Side-chain requirements of a minibinder for Vibrio FliT

The helical surface of the Vibrio flagellar protein FliT mixes nonpolar side chains with charged and amide groups. A binder must cover the former while leaving the latter with access to water or a suitable partner. Here, variants of a 92-residue helical minibinder are each compared with the reference, meaning the best design so far. However plausible they seem, all structures and binding effects are computed, not measured.

Target sequence: MKNELIEISDIDQLITQELEKVDFNAEEIQRLVDIREQLLQNLLTIVESNPSVKQEAEWQDLLIRTKRIVELMQNETTNVGKELHKFRYGQRSLQQYKKFI

Starting binder sequence: MREEFEKFANELELAMEEDPGNEVFKQLIEILKEIIADPGIDKQKVFKKLFKILSKLDPDSLEGKTAKMIITLLAANLLYDRLIKQEEEANQ

Predicted structure:
Amino acid sequence: MKNELIEISDIDQLITQELEKVDFNAEEIQRLVDIREQLLQNLLTIVESNPSVKQEAEWQDLLIRTKRIVELMQNETTNVGKELHKFRYGQRSLQQYKKFI
Amino acid sequence: MREEFEKFANELELAMEEDPGNEVFKQLIEILKEIIADPGIDKQKVFKKLFKILSKLDPDSLEGKTAKMIITLLAANLLYDRLIKQEEEANQ
Repeated sequence: MKNELIEISDIDQLITQELEKVDFNAEEIQRLVDIREQLLQNLLTIVESNPSVKQEAEWQDLLIRTKRIVELMQNETTNVGKELHKFRYGQRSLQQYKKFI
Repeated sequence: MREEFEKFANELELAMEEDPGNEVFKQLIEILKEIIADPGIDKQKVFKKLFKILSKLDPDSLEGKTAKMIITLLAANLLYDRLIKQEEEANQ
């Protein structure tokens, strides 16, 4: 029970560390997420038998930490959105340049 | 999370209008549309499609970064659906 919460916390630390890299590896993120999902399934089975686990501080930390990881992942997509915007703008500028030639 | 997929699909469609021969953008848009259309889609199959596309790309290219971003957003959706969505529904 608390072993699963600790193992998920360790995996979440690894996910966070990878996401903070400038050039994080998407395959590593998926590998860690797969491990996390297996541990979480085990935890949820225990919670079915022991619903009081949801009242523990470690459960609340899990929820808070999960929200933070989701936010980190969403924030990474913002950078790519900016690059797509720059690509669109650069292509329009190139087309206008071609009109003057 | 559907709104985030829709927002990004719109951005990529606009980018493809400026580069209409880009087959990678076309594939990624179709995958995004599949995700948006089917909330119960098998995410593991979608990850496999995305990693197959990514494996053929320069990871520093715009196409590689876009595929990586979609993988990351799908991972966020998976984490969200398991715990956060249920917590929000319980509080309503």

Q86K is predicted to leave the stability of the complex essentially unchanged. Neither glutamine nor lysine at this position in binder helix 4 keeps a lasting contact with FliT, so the starting design remains the reference.

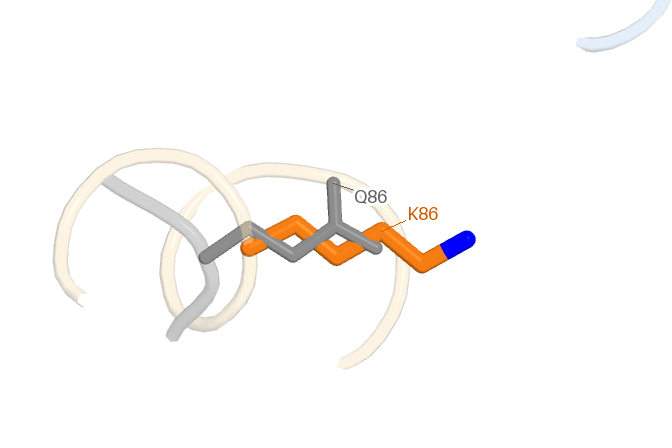
Q86K, with the old side chain in gray and the new one in orange; target residues, blue in other close-ups, are too distant to be drawn. Here and below, any dashes link polar atoms that lie close in one sampled model; the discussion ignores those that don't recur across predictions.

One would expect the candidate combining L54Y and Q86K to bind more tightly than the reference. In binder helix 3, Leu54 only grazes target Ala26, whereas Tyr54 rests against it, and binder Ile71 loses its packing there. Since Q86K alone is neutral, the larger aromatic side chain probably supplies the gain. Both mutations are carried forward.

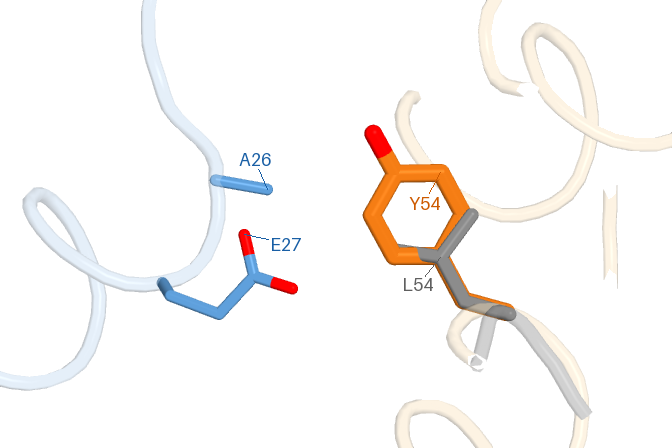
L54Y beside target Ala26 and Glu27.

The binder with M1I and Y80N should bind less avidly than the reference. At the binder's N terminus, methionine brushes target Gln74, and isoleucine brushes Val70 as well. Position 80 in helix 4 stays at the fringe of target Val70. These marginal contacts do not explain the loss.

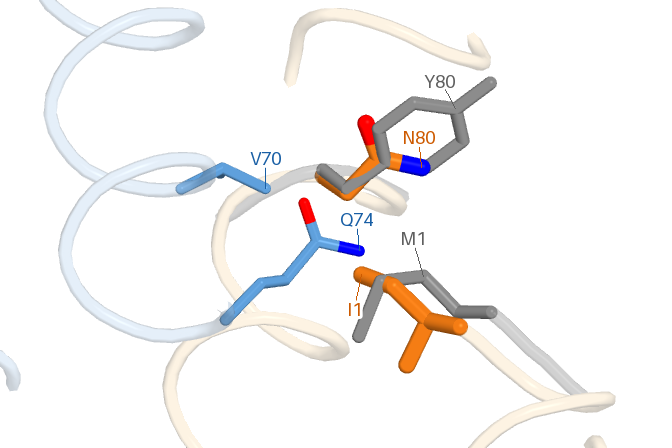
M1I and Y80N with target Val70 and Gln74.

Relative to the reference, M1Q gives an equivalent binder in the prediction. Binder Gln1 forms a hydrogen bond to target Gln74, which methionine hardly reaches. Such a bond at a chain end may do little more than replace one to water, and the mutation is not kept.

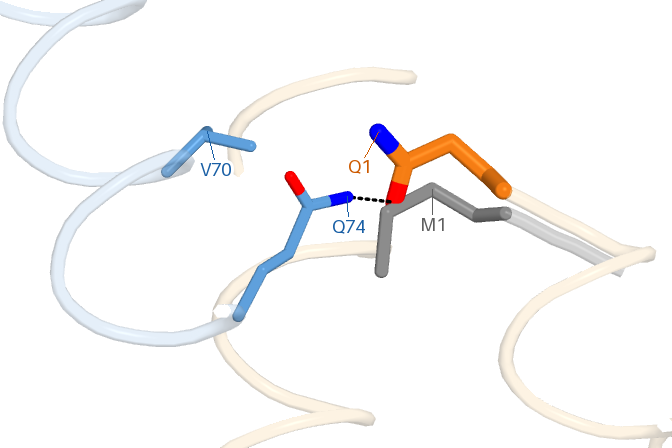
M1Q near target Val70 and Gln74.

R82G is predicted to stabilize the complex. Arg82 in binder helix 4 forms a salt bridge with target Glu37 and lies against Leu40 and Leu44, all of which glycine scarcely touches. However, binder Gln44 gains a hydrogen bond to target Gln30, while binder Leu78 and Leu83 gain packing against target Val33 and Leu40, respectively. Removing the long side chain may let the surrounding surfaces fit more closely. This candidate becomes the reference.

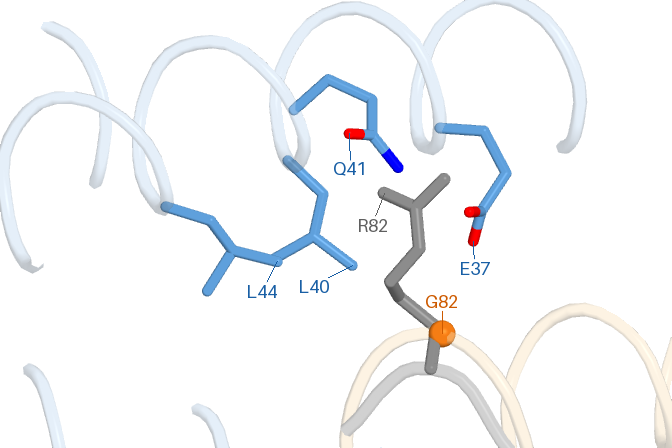
R82G facing target Glu37, Leu40, Gln41 and Leu44.

The candidate with I71M and L73H, both in helix 4, is expected to bind more weakly than the reference. Position 71 remains marginal to target Ala26, and histidine meets target Thr77 as leucine does. Binder Glu4, Glu18 and Asp19 lose contacts with target Gln74, Arg88 and Phe87, respectively, suggesting a wider shift that cannot be assigned to either mutation.

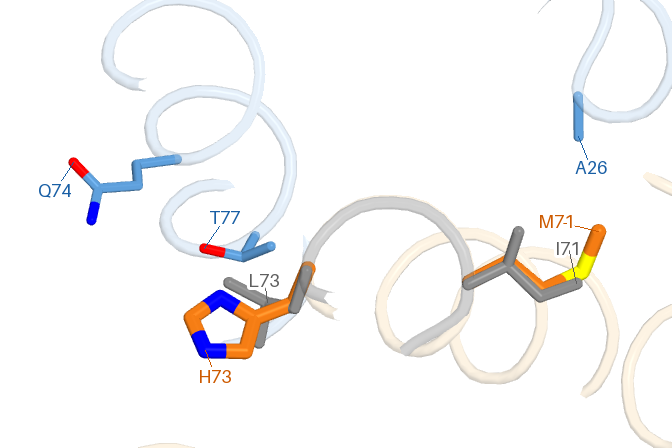
L73H and I71M with target Ala26, Gln74 and Thr77.

With L62M and A76I in helix 4, the binder should bind far less avidly. Methionine retains leucine's contacts with target Glu83, Leu84 and Phe87, while isoleucine adds target Gln74 to alanine's partners, Val70 and Met73. Neighboring binder Ala75 switches from target Met73 to Val33. A branched side chain at position 76 may crowd the helices, although its effect is not separated from that of L62M.

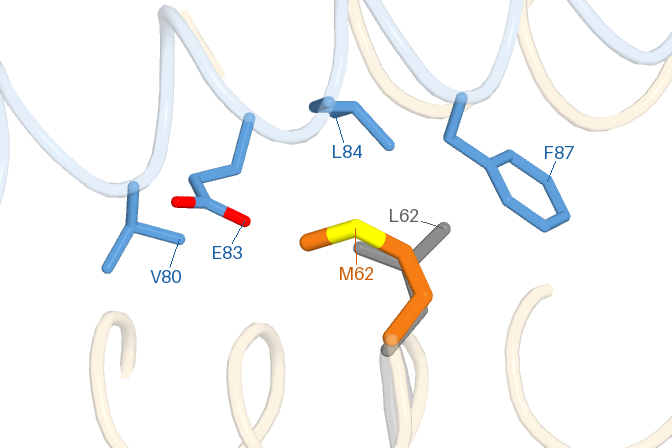
L62M among target Val80, Glu83, Leu84 and Phe87.

Together, E18V and L83D make a poorer predicted binder. Valine in helix 1 gives up the salt bridge from binder Glu18 to target Arg92. In helix 4, Asp83 gains a salt bridge with target Arg36 and a hydrogen bond to Thr66, but loses leucine's contacts with target Trp59 and Leu62. Either the lost ion pair or the placement of a carboxylate in a largely nonpolar pocket could be responsible.

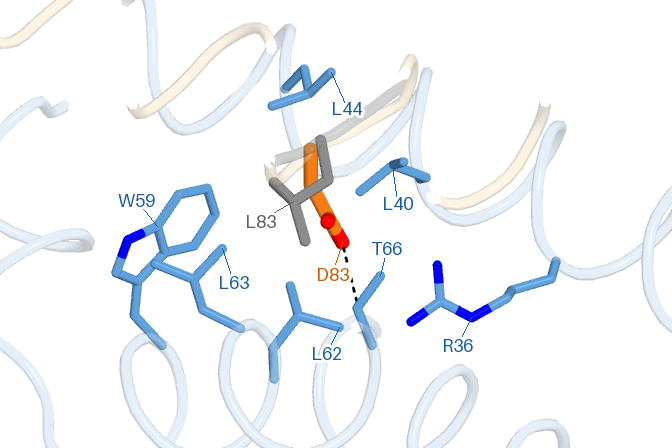
L83D with target Arg36, Leu40, Trp59, Leu62, Leu63 and Thr66.

T72G with L79W greatly destabilizes the modelled complex. In binder helix 4, glycine gives up threonine's packing against target Phe24 and Met73. Tryptophan keeps target Arg36 and Ile69 and reaches Ile15, but abandons Val33 and Met73. Both mutations thus loosen the hold on target Met73, a plausible contributor to the loss.

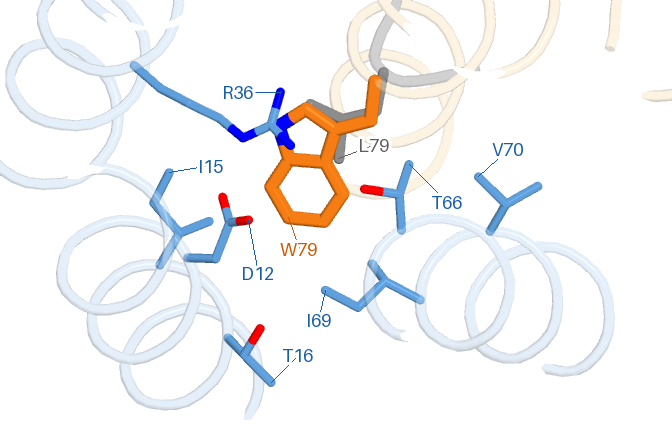
L79W with target residues including Ile15, Arg36 and Ile69.

One would expect the L14K variant to bind about as tightly as the reference. Like leucine, lysine in helix 1 lies along target Arg88. It brings two positive charges together, but a new salt bridge from binder Glu11 to the same arginine may compensate. The mutation is not kept.

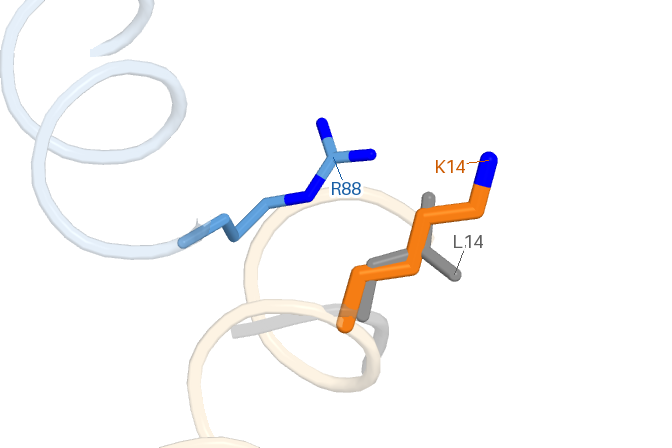
L14K beside target Arg88.

The binder with both L14K and Q44K should bind about as avidly as the reference. Binder Lys14 again adjoins target Arg88, while Lys44 in helix 3 forfeits glutamine's hydrogen bonds to target Gln30 and Asp34. Those bonds appear dispensable in this setting, and the reference stands.

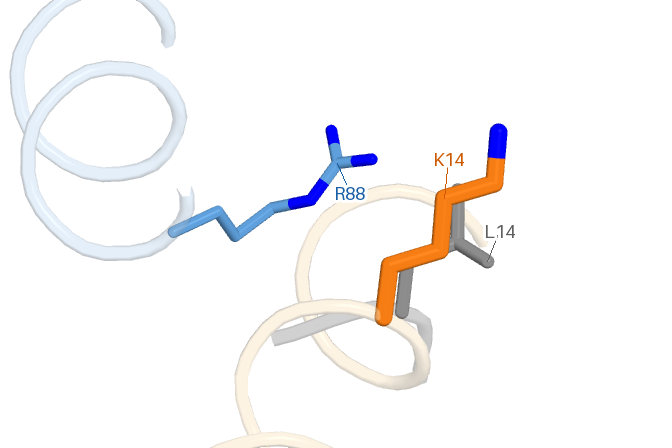
L14K and target Arg88 in the candidate that also carries Q44K.

L14R makes the design an equivalent binder by prediction and is not adopted. Arginine preserves leucine's packing against target Arg88 despite the like charge. All three residues at binder position 14 offer a hydrocarbon stretch, which may be enough for this contact.

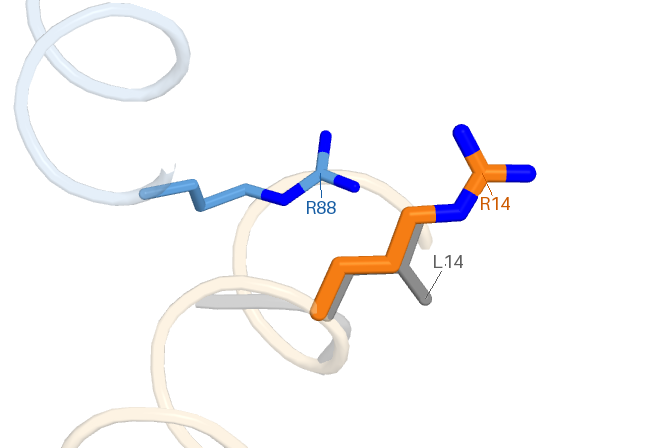
L14R next to target Arg88.

K86E is predicted to destabilize the complex. Binder Lys86 skims target Gln41 and Leu44, whereas glutamate has no persistent partner. So small a change in contacts explains little, although longer-range repulsion from acidic target residues such as Glu37 is possible.

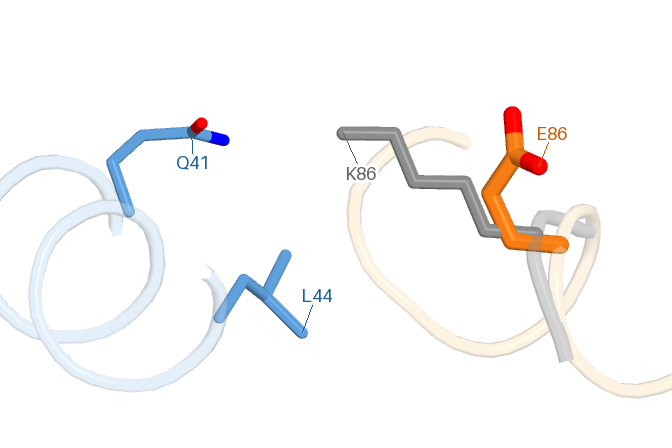
K86E near target Gln41 and Leu44.

The candidate with K68R and Y80H in helix 4 is expected to match the reference in affinity. Arginine keeps lysine's hydrogen bond to the backbone of target Phe24, adds one to Val22, and trades a salt bridge with target Asp23 for one with Glu76. Binder position 80 still only grazes target Val70. The exchanges apparently balance, and neither mutation is retained.

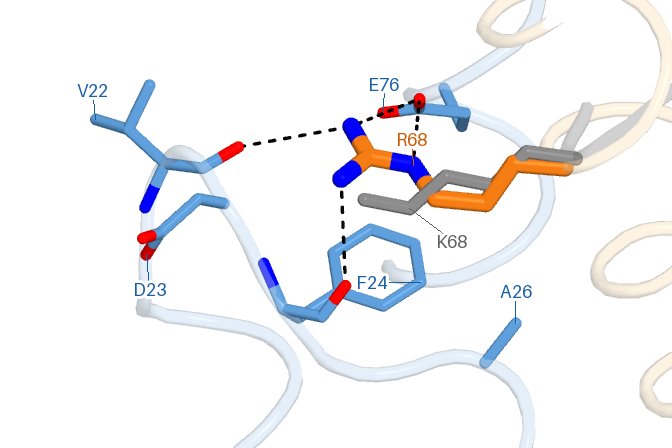
K68R with target Val22, Asp23, Phe24, Ala26 and Glu76.

The binder with M1I and F51I should bind much less avidly than the reference. Position 1 remains peripheral. In binder helix 3, Ile51 keeps target Glu27 and Gln30 but loses Ala26, and polar links from binder Gln44 and Lys68 to target Gln30 and Asp23 disappear. Loss of the broad aromatic face is a likely cause, though M1I also occurs in an earlier unfavorable pair and may contribute.

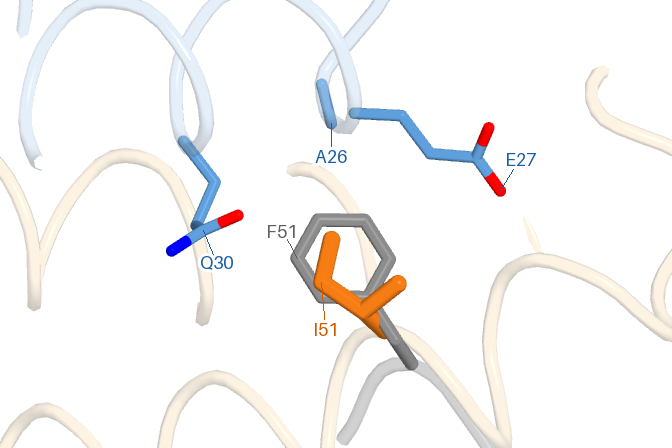
F51I facing target Ala26, Glu27 and Gln30.

Relative to the reference, L12F yields a poorer predicted binder. Leu12 in binder helix 1 sits against target Leu84, whereas phenylalanine finds no stable contact. Both are hydrophobic, so shape probably makes the difference.

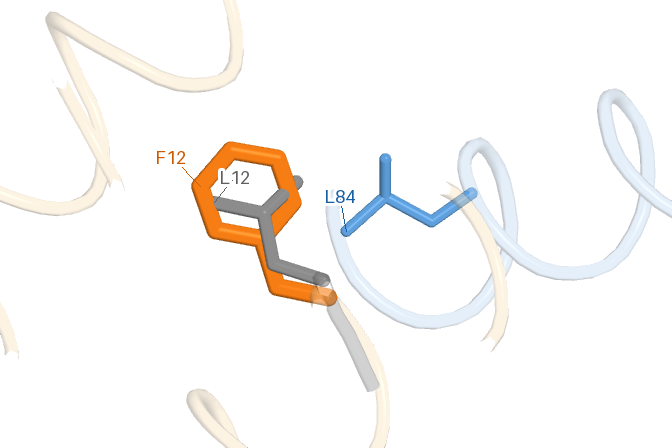
L12F near target Leu84.

A15M with I84E strongly destabilizes the computed complex. In helix 1, methionine extends alanine's contact with target Arg88 to Leu84 and Phe87. In helix 4, glutamate loses isoleucine's packing against target Leu63, Thr66 and Lys67, and binder Leu83 and Glu87 disengage from target Trp59 and Lys54. This suggests that the helix end loosens, although crowding at binder position 15 cannot be excluded.

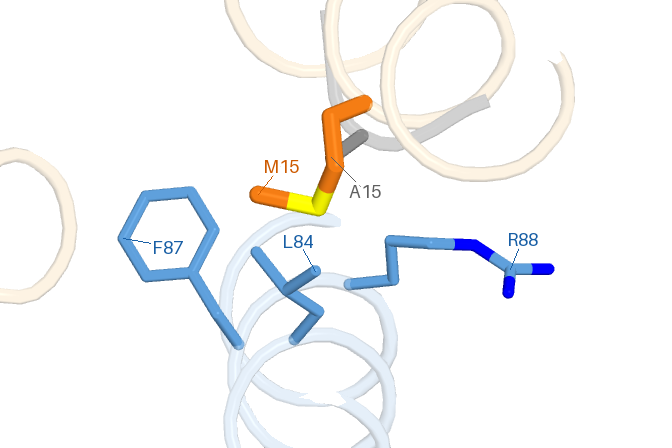
A15M with target Leu84, Phe87 and Arg88.

One would expect the variant carrying A15L and G82V to bind more weakly than the reference. Binder Leu15 reaches target Leu84 and Phe87 as well as Arg88, and binder Val82 presses on target Glu37 and Leu40, which glycine only approaches. Yet binder Glu18, Asp19 and Gln44 all lose contacts. Added bulk at either site may disturb the fit elsewhere.

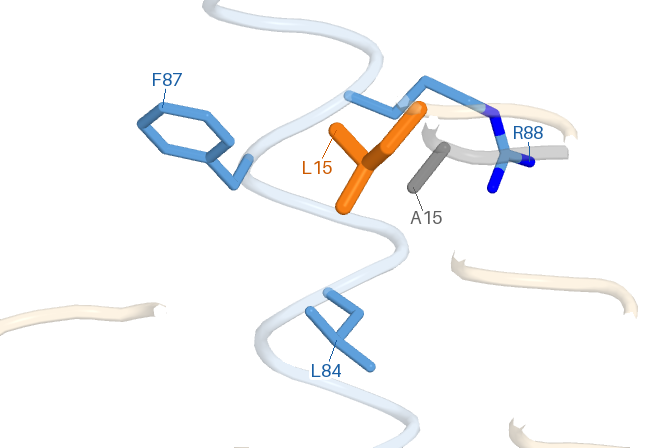
A15L with target Leu84, Phe87 and Arg88.

The binder with M69A and L78V, both in helix 4, should bind more avidly than the reference. Binder Ala69 keeps target Val80 and replaces methionine's packing against Thr77 with a backbone hydrogen bond, while binder Val78 retains target Val33 and Glu37. Binder Ala15 and Lys65 gain packing against target Leu84 and Val80, although polar links from binder Glu4 and Lys68 are lost. Smaller side chains may allow a closer approach, but neither mutation is tested alone. Both are carried forward.

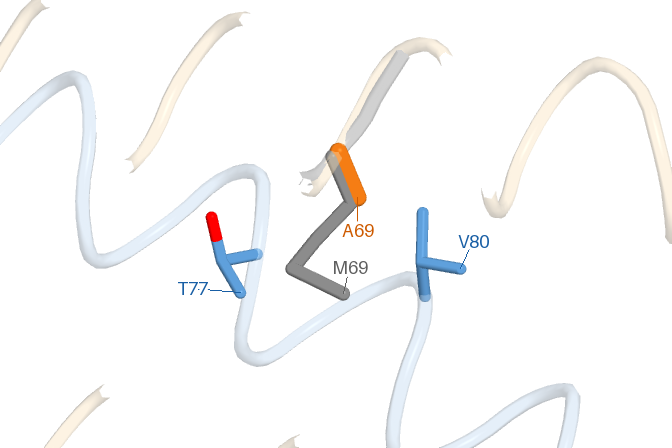
M69A beside target Thr77 and Val80.

The best design overall carries L54Y, M69A, L78V, R82G and Q86K, and is predicted to bind far better than the start, with a confidently modelled interface.

Final binder sequence: MREEFEKFANELELAMEEDPGNEVFKQLIEILKEIIADPGIDKQKVFKKLFKIYSKLDPDSLEGKTAKAIITLLAANVLYDGLIKKEEEANQ

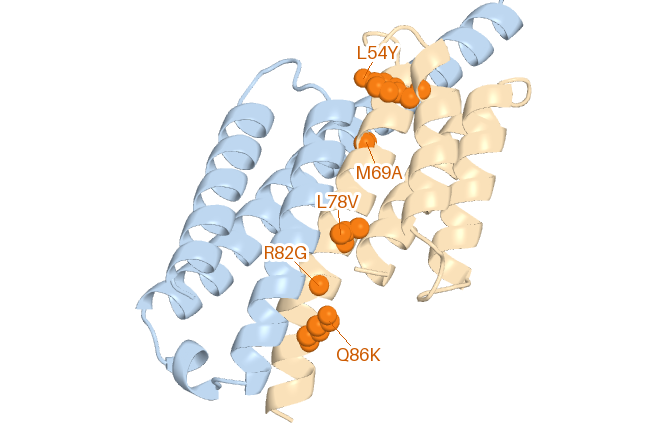
The final complex, with the target in pale blue, the binder in pale orange and side chains that differ from the start as orange spheres.

The predictions favor a largely nonpolar face on binder helix 4. Its Thr72, Ala75, Ala76 and Leu79 surround target Met73, while its Leu83 and Ile84 cover the patch around target Trp59, Leu63 and Thr66. Binder Phe8, Leu12, Ala15 and Leu62 gather around target Leu84, and aromatic residues at binder positions 51 and 54 suit the region near target Ala26, although the Tyr54 contact is not prominent in the final model. Binder Glu18, Lys65 and Glu87 add salt bridges to target Arg92, Glu83 and Lys54.

Compact side chains are favored elsewhere, with glycine at binder position 82 and, as a pair, alanine at 69 and valine at 78. Positions 14 and 44 tolerate positive charge, and extra polar bonds do not reliably help. The predictions disfavor phenylalanine at 12 and glutamate at 86. On the less certain evidence of paired mutations, they also argue against acidic residues at 83 and 84, glycine at 72, and added bulk at 15, 76 and 79.